Side-chain edits in a minibinder against a response regulatory domain

The target is a response regulatory domain-containing protein from Pseudonocardiaceae.

Target sequence: MRILLTEATFDESREIAAALRDLGCRVSPCHVRSGVCRALAPGGTCPLDEADRPDLAVDVRGAEPGLTAREFGVVCALRKRVPVVMTTARDTGGPVVPPGFEDRVTACPPEDLFEACRGFLRSRA

Starting binder sequence: SKRDLLISDFLQLFAIAFFLGDEKEAEKVARKIKKAGLAEAVLKTLEGSKSPILQEVHKDLKKKLN

Computed backbone of the complex, before any changes:
Amino acid sequence: MRILLTEATFDESREIAAALRDLGCRVSPCHVRSGVCRALAPGGTCPLDEADRPDLAVDVRGAEPGLTAREFGVVCALRKRVPVVMTTARDTGGPVVPPGFEDRVTACPPEDLFEACRGFLRSRA
Amino acid sequence: SKRDLLISDFLQLFAIAFFLGDEKEAEKVARKIKKAGLAEAVLKTLEGSKSPILQEVHKDLKKKLN
Repeated sequence: MRILLTEATFDESREIAAALRDLGCRVSPCHVRSGVCRALAPGGTCPLDEADRPDLAVDVRGAEPGLTAREFGVVCALRKRVPVVMTTARDTGGPVVPPGFEDRVTACPPEDLFEACRGFLRSRA
Repeated sequence: SKRDLLISDFLQLFAIAFFLGDEKEAEKVARKIKKAGLAEAVLKTLEGSKSPILQEVHKDLKKKLN
């Protein structure tokens, strides 16, 4: 399972990314460590421009009322018709889906994301 | 650098507004880019990208920064 990863704030996705990789998912961040979109970085390419596109986009966020700059990859994924799941690494206050996205993304706690990923991986085994 | 991060943040915020069709927010971000004196730097960054998604952004931002 190939996952495009975004996050609302710096390094917020680190633990969820590690958990997804431990399950056997291939996780590709949308941005370099500094927060710059990979397609803007020198010699960089976007995972969404590859012939073998991601199966899912995962956005790790909290209660921010709108998309942050680091979440640019969410709109890119939607334009490429890649399904988007919003989840949170925070104990409270998330994930809040920004206004206008309620019918365009799925929001769930990380436990439900991990179970869905396990089901996907078992069905392909 | 702090300048490169600011360029990237403005660019990504503009692109979000552009793809959402939020023209008022897109124009607001474009005015902030002009006021910060970063118009040429942001356009040069976009021009250098091979991404079709970012080339759509380049075309619209260039028009708004004119």

All structures and binding outcomes here are computed predictions, and none comes from an experiment.

1. The first variant makes the edit A15G in helix 1 of the starting binder, where the alanine rests against target F72. The result is a large predicted gain, and this variant becomes the current lead. Glycine hardly reaches F72, but binder Q12 trades its hydrogen bonds to the backbone of target C37 and A69 for one to H31. Binder L5 also meets target G35, and binder T45 meets target L40. Removing the methyl group may let the binder settle differently.

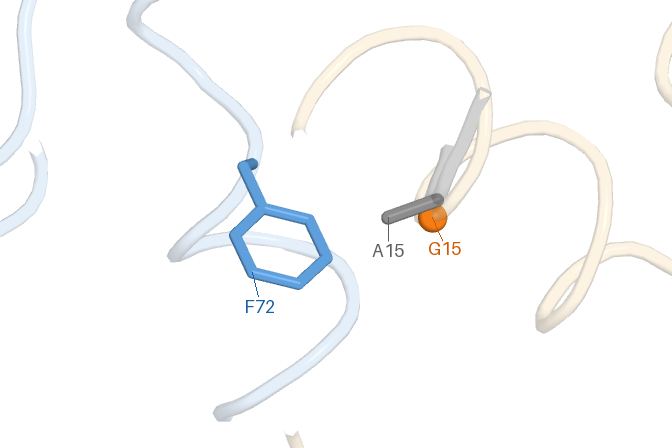
A15G beside target F72, with the old side chain in gray, the new residue in orange and the target in blue. Throughout, dashed lines are the polar contacts of just the one model drawn; the description keeps to bonds found in a majority of the models.

2. L5K replaces a helix 1 leucine lying against target S34 and G35. Computed binding stays about level, so the current lead is kept. The lysine only grazes S34, which suggests that the leucine's contacts with this loop contribute little.

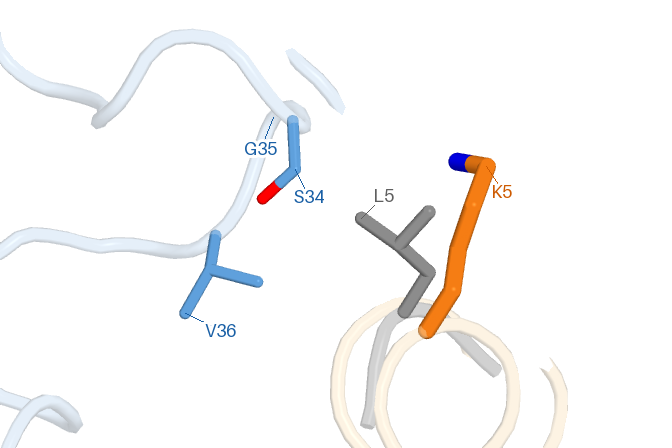
L5K with target S34, G35 and V36.

3. F19I changes a helix 1 phenylalanine that touches target F72, V75 and R79. Computed binding goes up, and the edit joins A15G in the current lead. Isoleucine keeps those partners and adds C76, while binder I53 moves from target C76 and K80 to R79. A compact, branched side chain may fit this helical surface better than an aromatic ring.

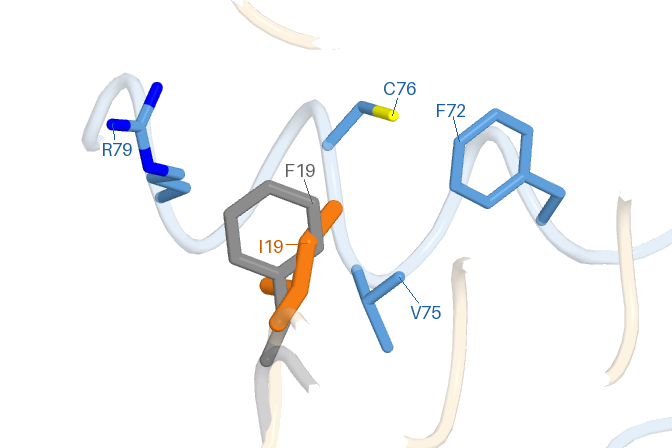
F19I with target F72, V75, C76 and R79.

4. In helix 3, L46K replaces a leucine that only brushes target L40. The predicted effect is negative, and leucine stays. Lysine makes fuller contact with L40 and binder L5 touches target S34, but the hydrogen bond from binder S51 to target D49 disappears. That loss, or the cost of a charge near a nonpolar side chain, may outweigh the added contact.

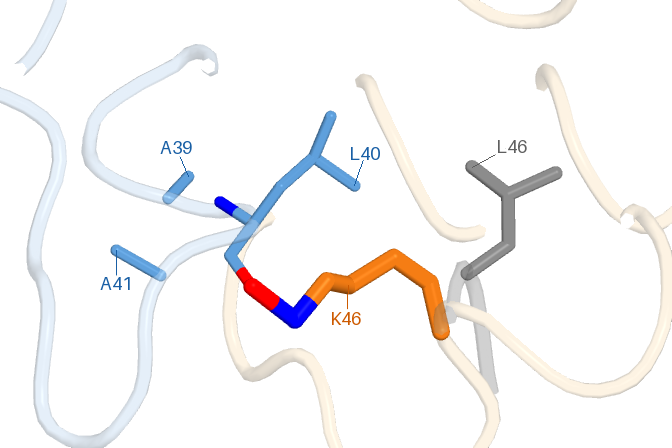
L46K with target A39, L40 and A41.

5. I19V shortens the isoleucine that contacts target F72, V75, C76 and R79. The predicted effect is neutral, and the current lead retains isoleucine. Valine reaches only V75 and R79, so a smaller branched side chain covering that part of the patch seems to be enough.

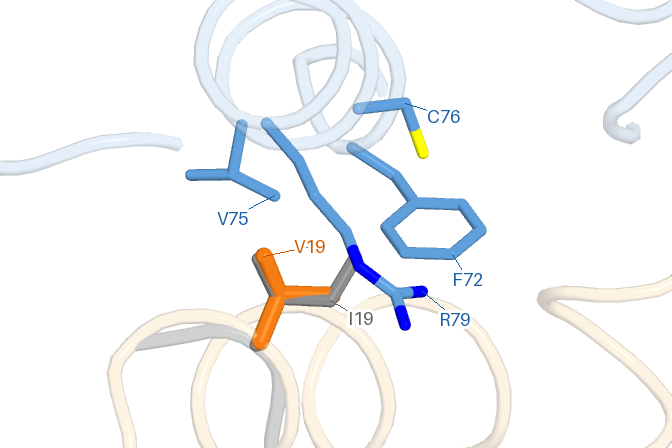
I19V alongside target F72, V75, C76 and R79.

6. T45V swaps a hydroxyl for a methyl group on a helix 3 residue that leans on target L40. There is no clear predicted gain or loss, and the edit is set aside. Valine has much the same shape and keeps the contact, suggesting that the hydroxyl is dispensable.

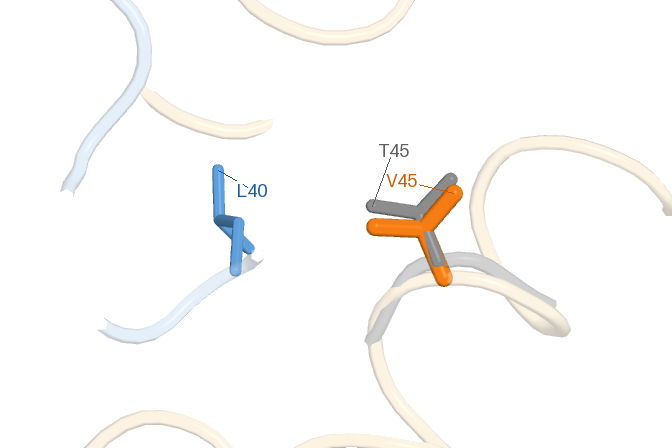
T45V next to target L40.

7. L11I alters a helix 1 leucine that also sits against target L40. This brings a predicted gain, and the current lead becomes A15G+F19I+L11I. Isoleucine still touches L40, while new contacts form between binder L5 and target V36 and between binder Q12 and target C37. Branching nearer the backbone may adjust how the helix meets this target loop.

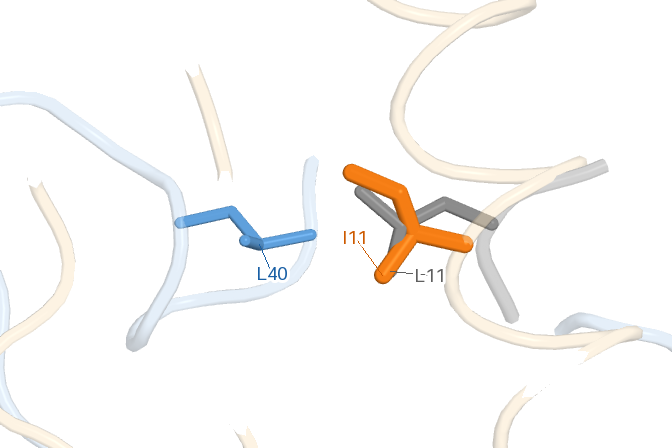
L11I next to target L40.

8. L54V trims a helix 4 leucine in contact with target A39, L40 and F72. Computed binding is essentially unchanged, and the current lead stands. Valine retains only L40, so the longer reach to A39 and F72 appears unnecessary in this setting.

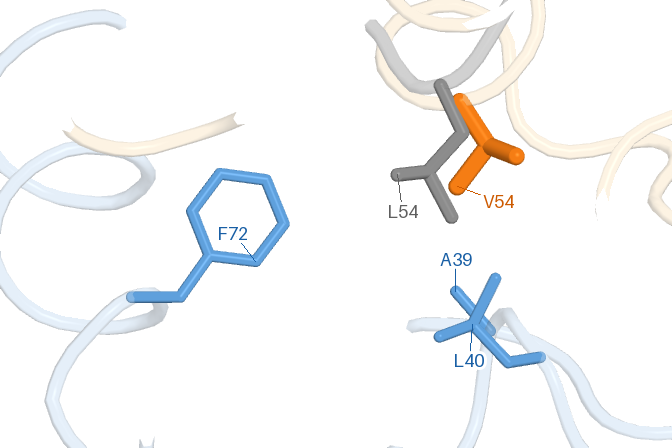
L54V with target A39, L40 and F72.

9. Q12W replaces the helix 1 glutamine that hydrogen-bonds to target H31 and lies against C37, A69 and F72. Computed binding goes down, and the variant is dropped. Tryptophan touches C37, F72 and C76 but makes no bond to H31. Binder I16 also loses target L67, and binder I19 loses target F72 and C76. The bulky ring probably disturbs its neighbours as well as removing a polar contact.

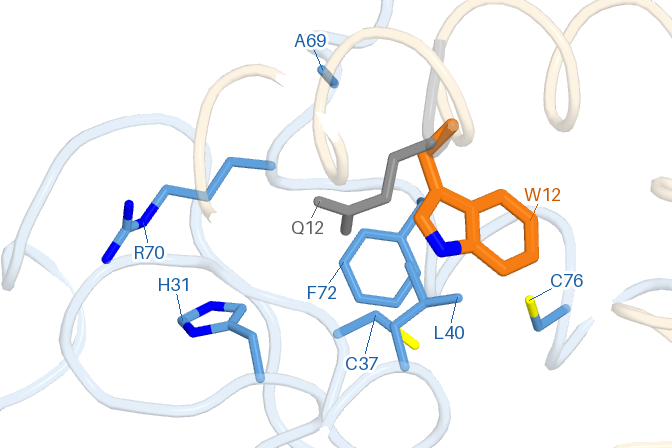
Q12W among target residues including H31, C37, A69, F72 and C76.

10. Q12I puts a branched hydrocarbon in place of the same glutamine, the partner of target H31, C37, A69 and F72. The predicted loss is large, and glutamine remains. Isoleucine contacts target V36, C37, L40, A69 and F72, yet the H31 bond is gone. Binder L5 parts from target G35 and V36, and binder S8 from V36. The added nonpolar contact apparently cannot make up for these losses along the loop.

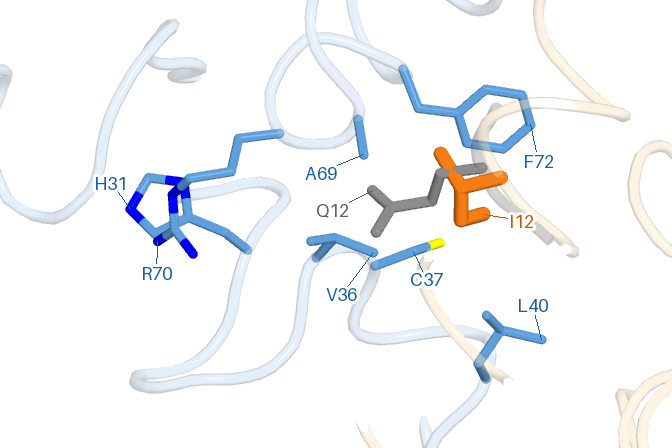
Q12I among target residues including H31, V36, C37, L40, A69 and F72.

11. S49D changes a binder loop serine that hydrogen-bonds to the backbone of target A39. The outcome is a predicted loss, so serine is kept. The aspartate finds no stable partner, and binder S51 loses its bond to the target's own D49. Charged aspartate cannot donate a hydrogen bond as a hydroxyl does, and repulsion from target D49 may add to the cost.

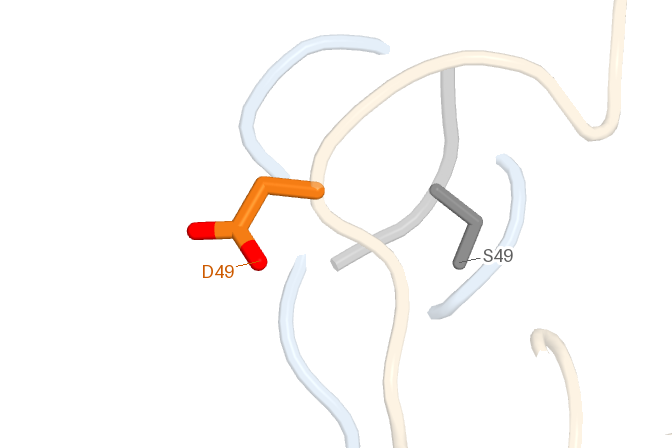
S49D with the old binder overlaid on the new pose and no target residue near enough to draw.

12. L46M exchanges the helix 3 leucine at the fringe of target L40 for methionine. Computed binding holds steady, and the edit is not adopted. Methionine likewise only skims L40. Set beside L46K, this suggests that the position accepts another nonpolar side chain more readily than a positive charge.

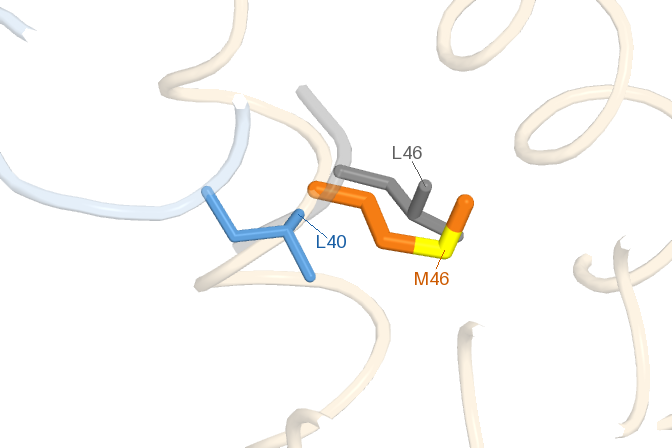
L46M next to target L40.

13. I53D places an acid in helix 4, where isoleucine rests against target R79. The predicted effect is negligible, leaving the current lead in place. Aspartate keeps that contact and forms salt bridges with target R79 and K80. Their attraction may be offset by the cost of drawing charged groups away from water.

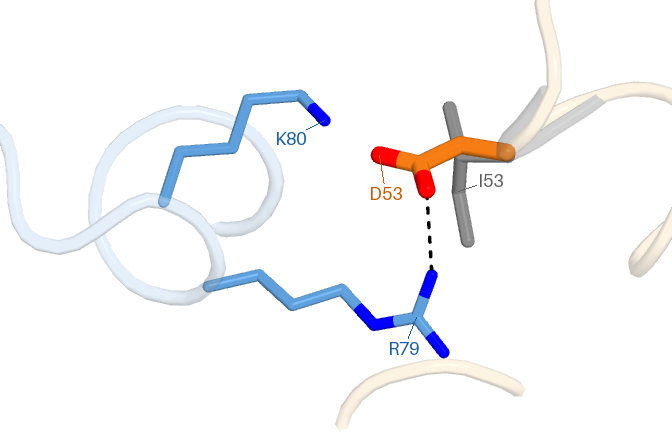
I53D with target R79 and K80.

14. Q12H substitutes a polar ring for the glutamine that bonds to target H31 and touches C37, A69 and F72. The predicted effect is negative, and the edit is discarded. Histidine keeps the contacts with C37, A69 and F72, but bonds to the A69 backbone instead of H31. Binder L5 loses target G35 and V36, and binder S8 loses its hydrogen bond to the target C37 backbone. Polarity alone seems insufficient here.

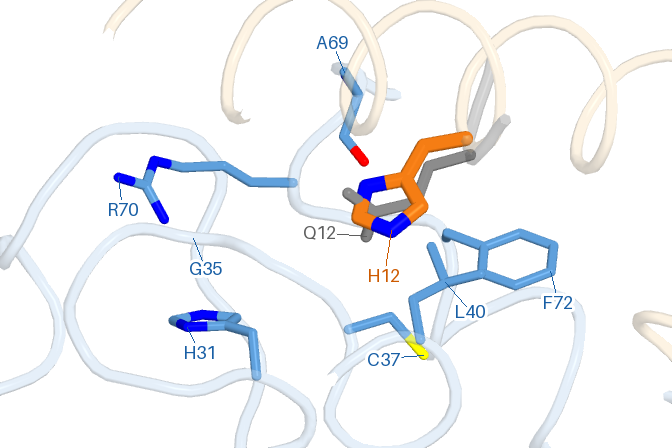
Q12H among target residues including H31, G35, C37, A69 and F72.

15. Q12D puts a shorter, charged side chain where glutamine reaches target H31, C37, A69 and F72. Computed binding goes down, so the current lead keeps Q12. Aspartate preserves the H31 bond and touches A69 and F72, but no longer C37. Binder S8 loses its bond to the target C37 backbone, and binder L5 loses target V36. Bonding to H31 is thus not enough, and glutamine's length and neutrality probably matter too.

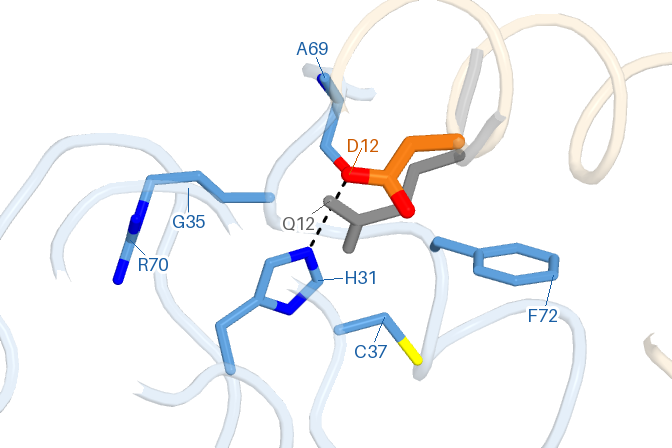
Q12D among target residues including H31, G35, C37, A69 and F72.

16. I7V shortens a helix 1 isoleucine that has no lasting contact with the target. Computed binding scarcely moves, and isoleucine is retained. Valine also stays clear of the target, as might be expected of a conservative edit outside the interface.

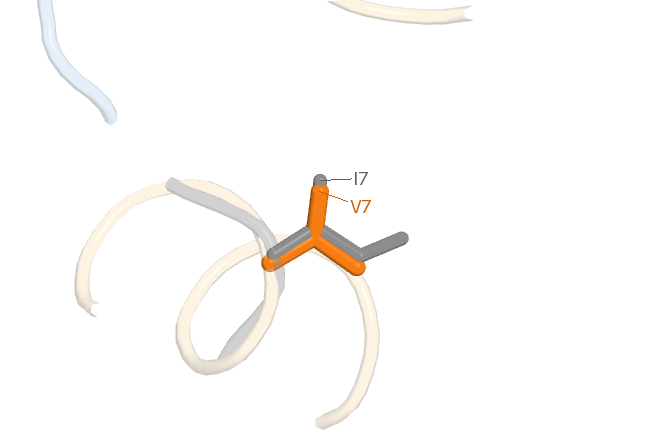
I7V, with no target residue close enough to appear.

17. I53G removes the helix 4 side chain that lies against target R79. Neither a predicted gain nor a loss emerges, and the current lead is unchanged. Glycine makes only glancing contact with R79. Together with I53D, this implies that the side chain here contributes little overall.

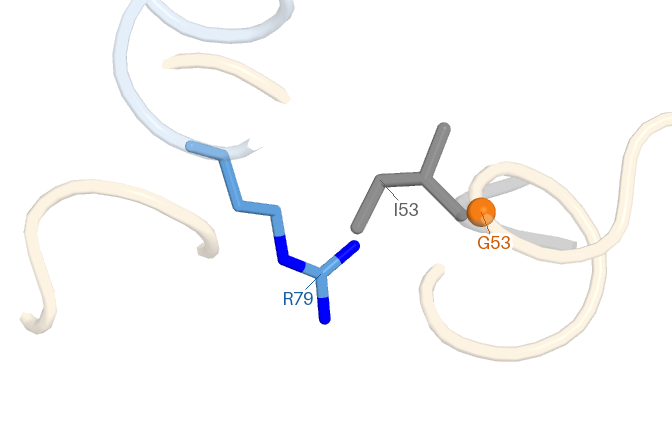
I53G next to target R79.

18. L20E introduces a charge at a helix 1 leucine touching target V75 and F101. The predicted effect is neutral, and leucine stays. Glutamate maintains these contacts and adds a salt bridge to target R104. Its methylene groups may partly stand in for leucine, with the ion pair roughly repaying the cost of a charge beside a nonpolar patch.

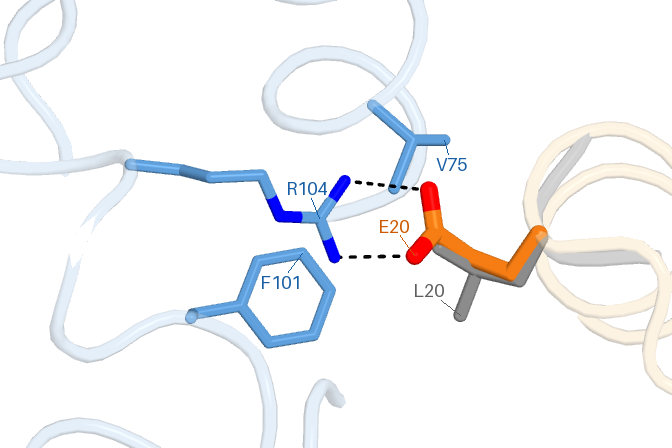
L20E with target V75, F101 and R104.

The best design overall is A15G+F19I+L11I, which shows a large predicted gain over the start and has a confidently modelled interface.

Final binder sequence: SKRDLLISDFIQLFGIAFILGDEKEAEKVARKIKKAGLAEAVLKTLEGSKSPILQEVHKDLKKKLN

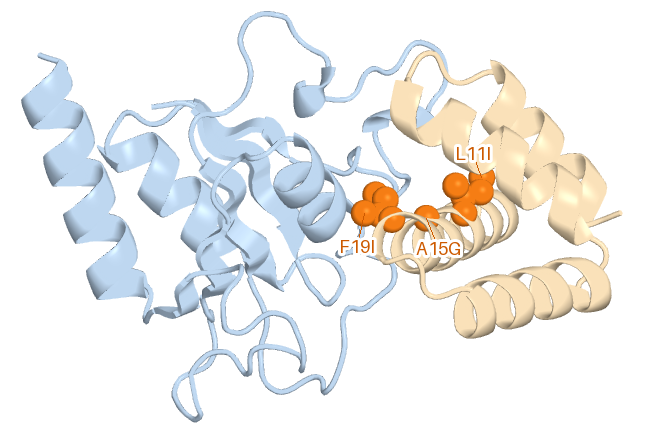
The final complex, with the target in pale blue, the binder in pale orange and the side chains that differ from the start as orange spheres.

Against this target, the predictions favor an interface carried mainly by binder helix 1. They prefer glycine to alanine at position 15, facing target F72, and isoleucine to leucine at 11, against target L40. Position 19 suits a branched aliphatic residue, isoleucine or valine, against target V75 and R79. Position 12 calls for glutamine, which bonds to target H31 while lying against C37, A69 and F72. Beyond this helix, the predictions favor serine at 49, bonded to the target A39 backbone, and leucine or methionine at 46. Binder S8, D9, L13, I16, S51 and E56 also contact the target, but their preferences are untested.

The edits to avoid, on these predictions, are tryptophan, histidine, aspartate and especially isoleucine at binder position 12, along with lysine at 46 and aspartate at 49. Positions 5, 7, 20, 45, 53 and 54 tolerate the single edits tried, and new salt bridges from 20 or 53 bring no predicted gain. Computed binding appears to depend more on how well helix 1 sits against the target's H31 to C37 loop, L40 and F72 than on added bulk or charge.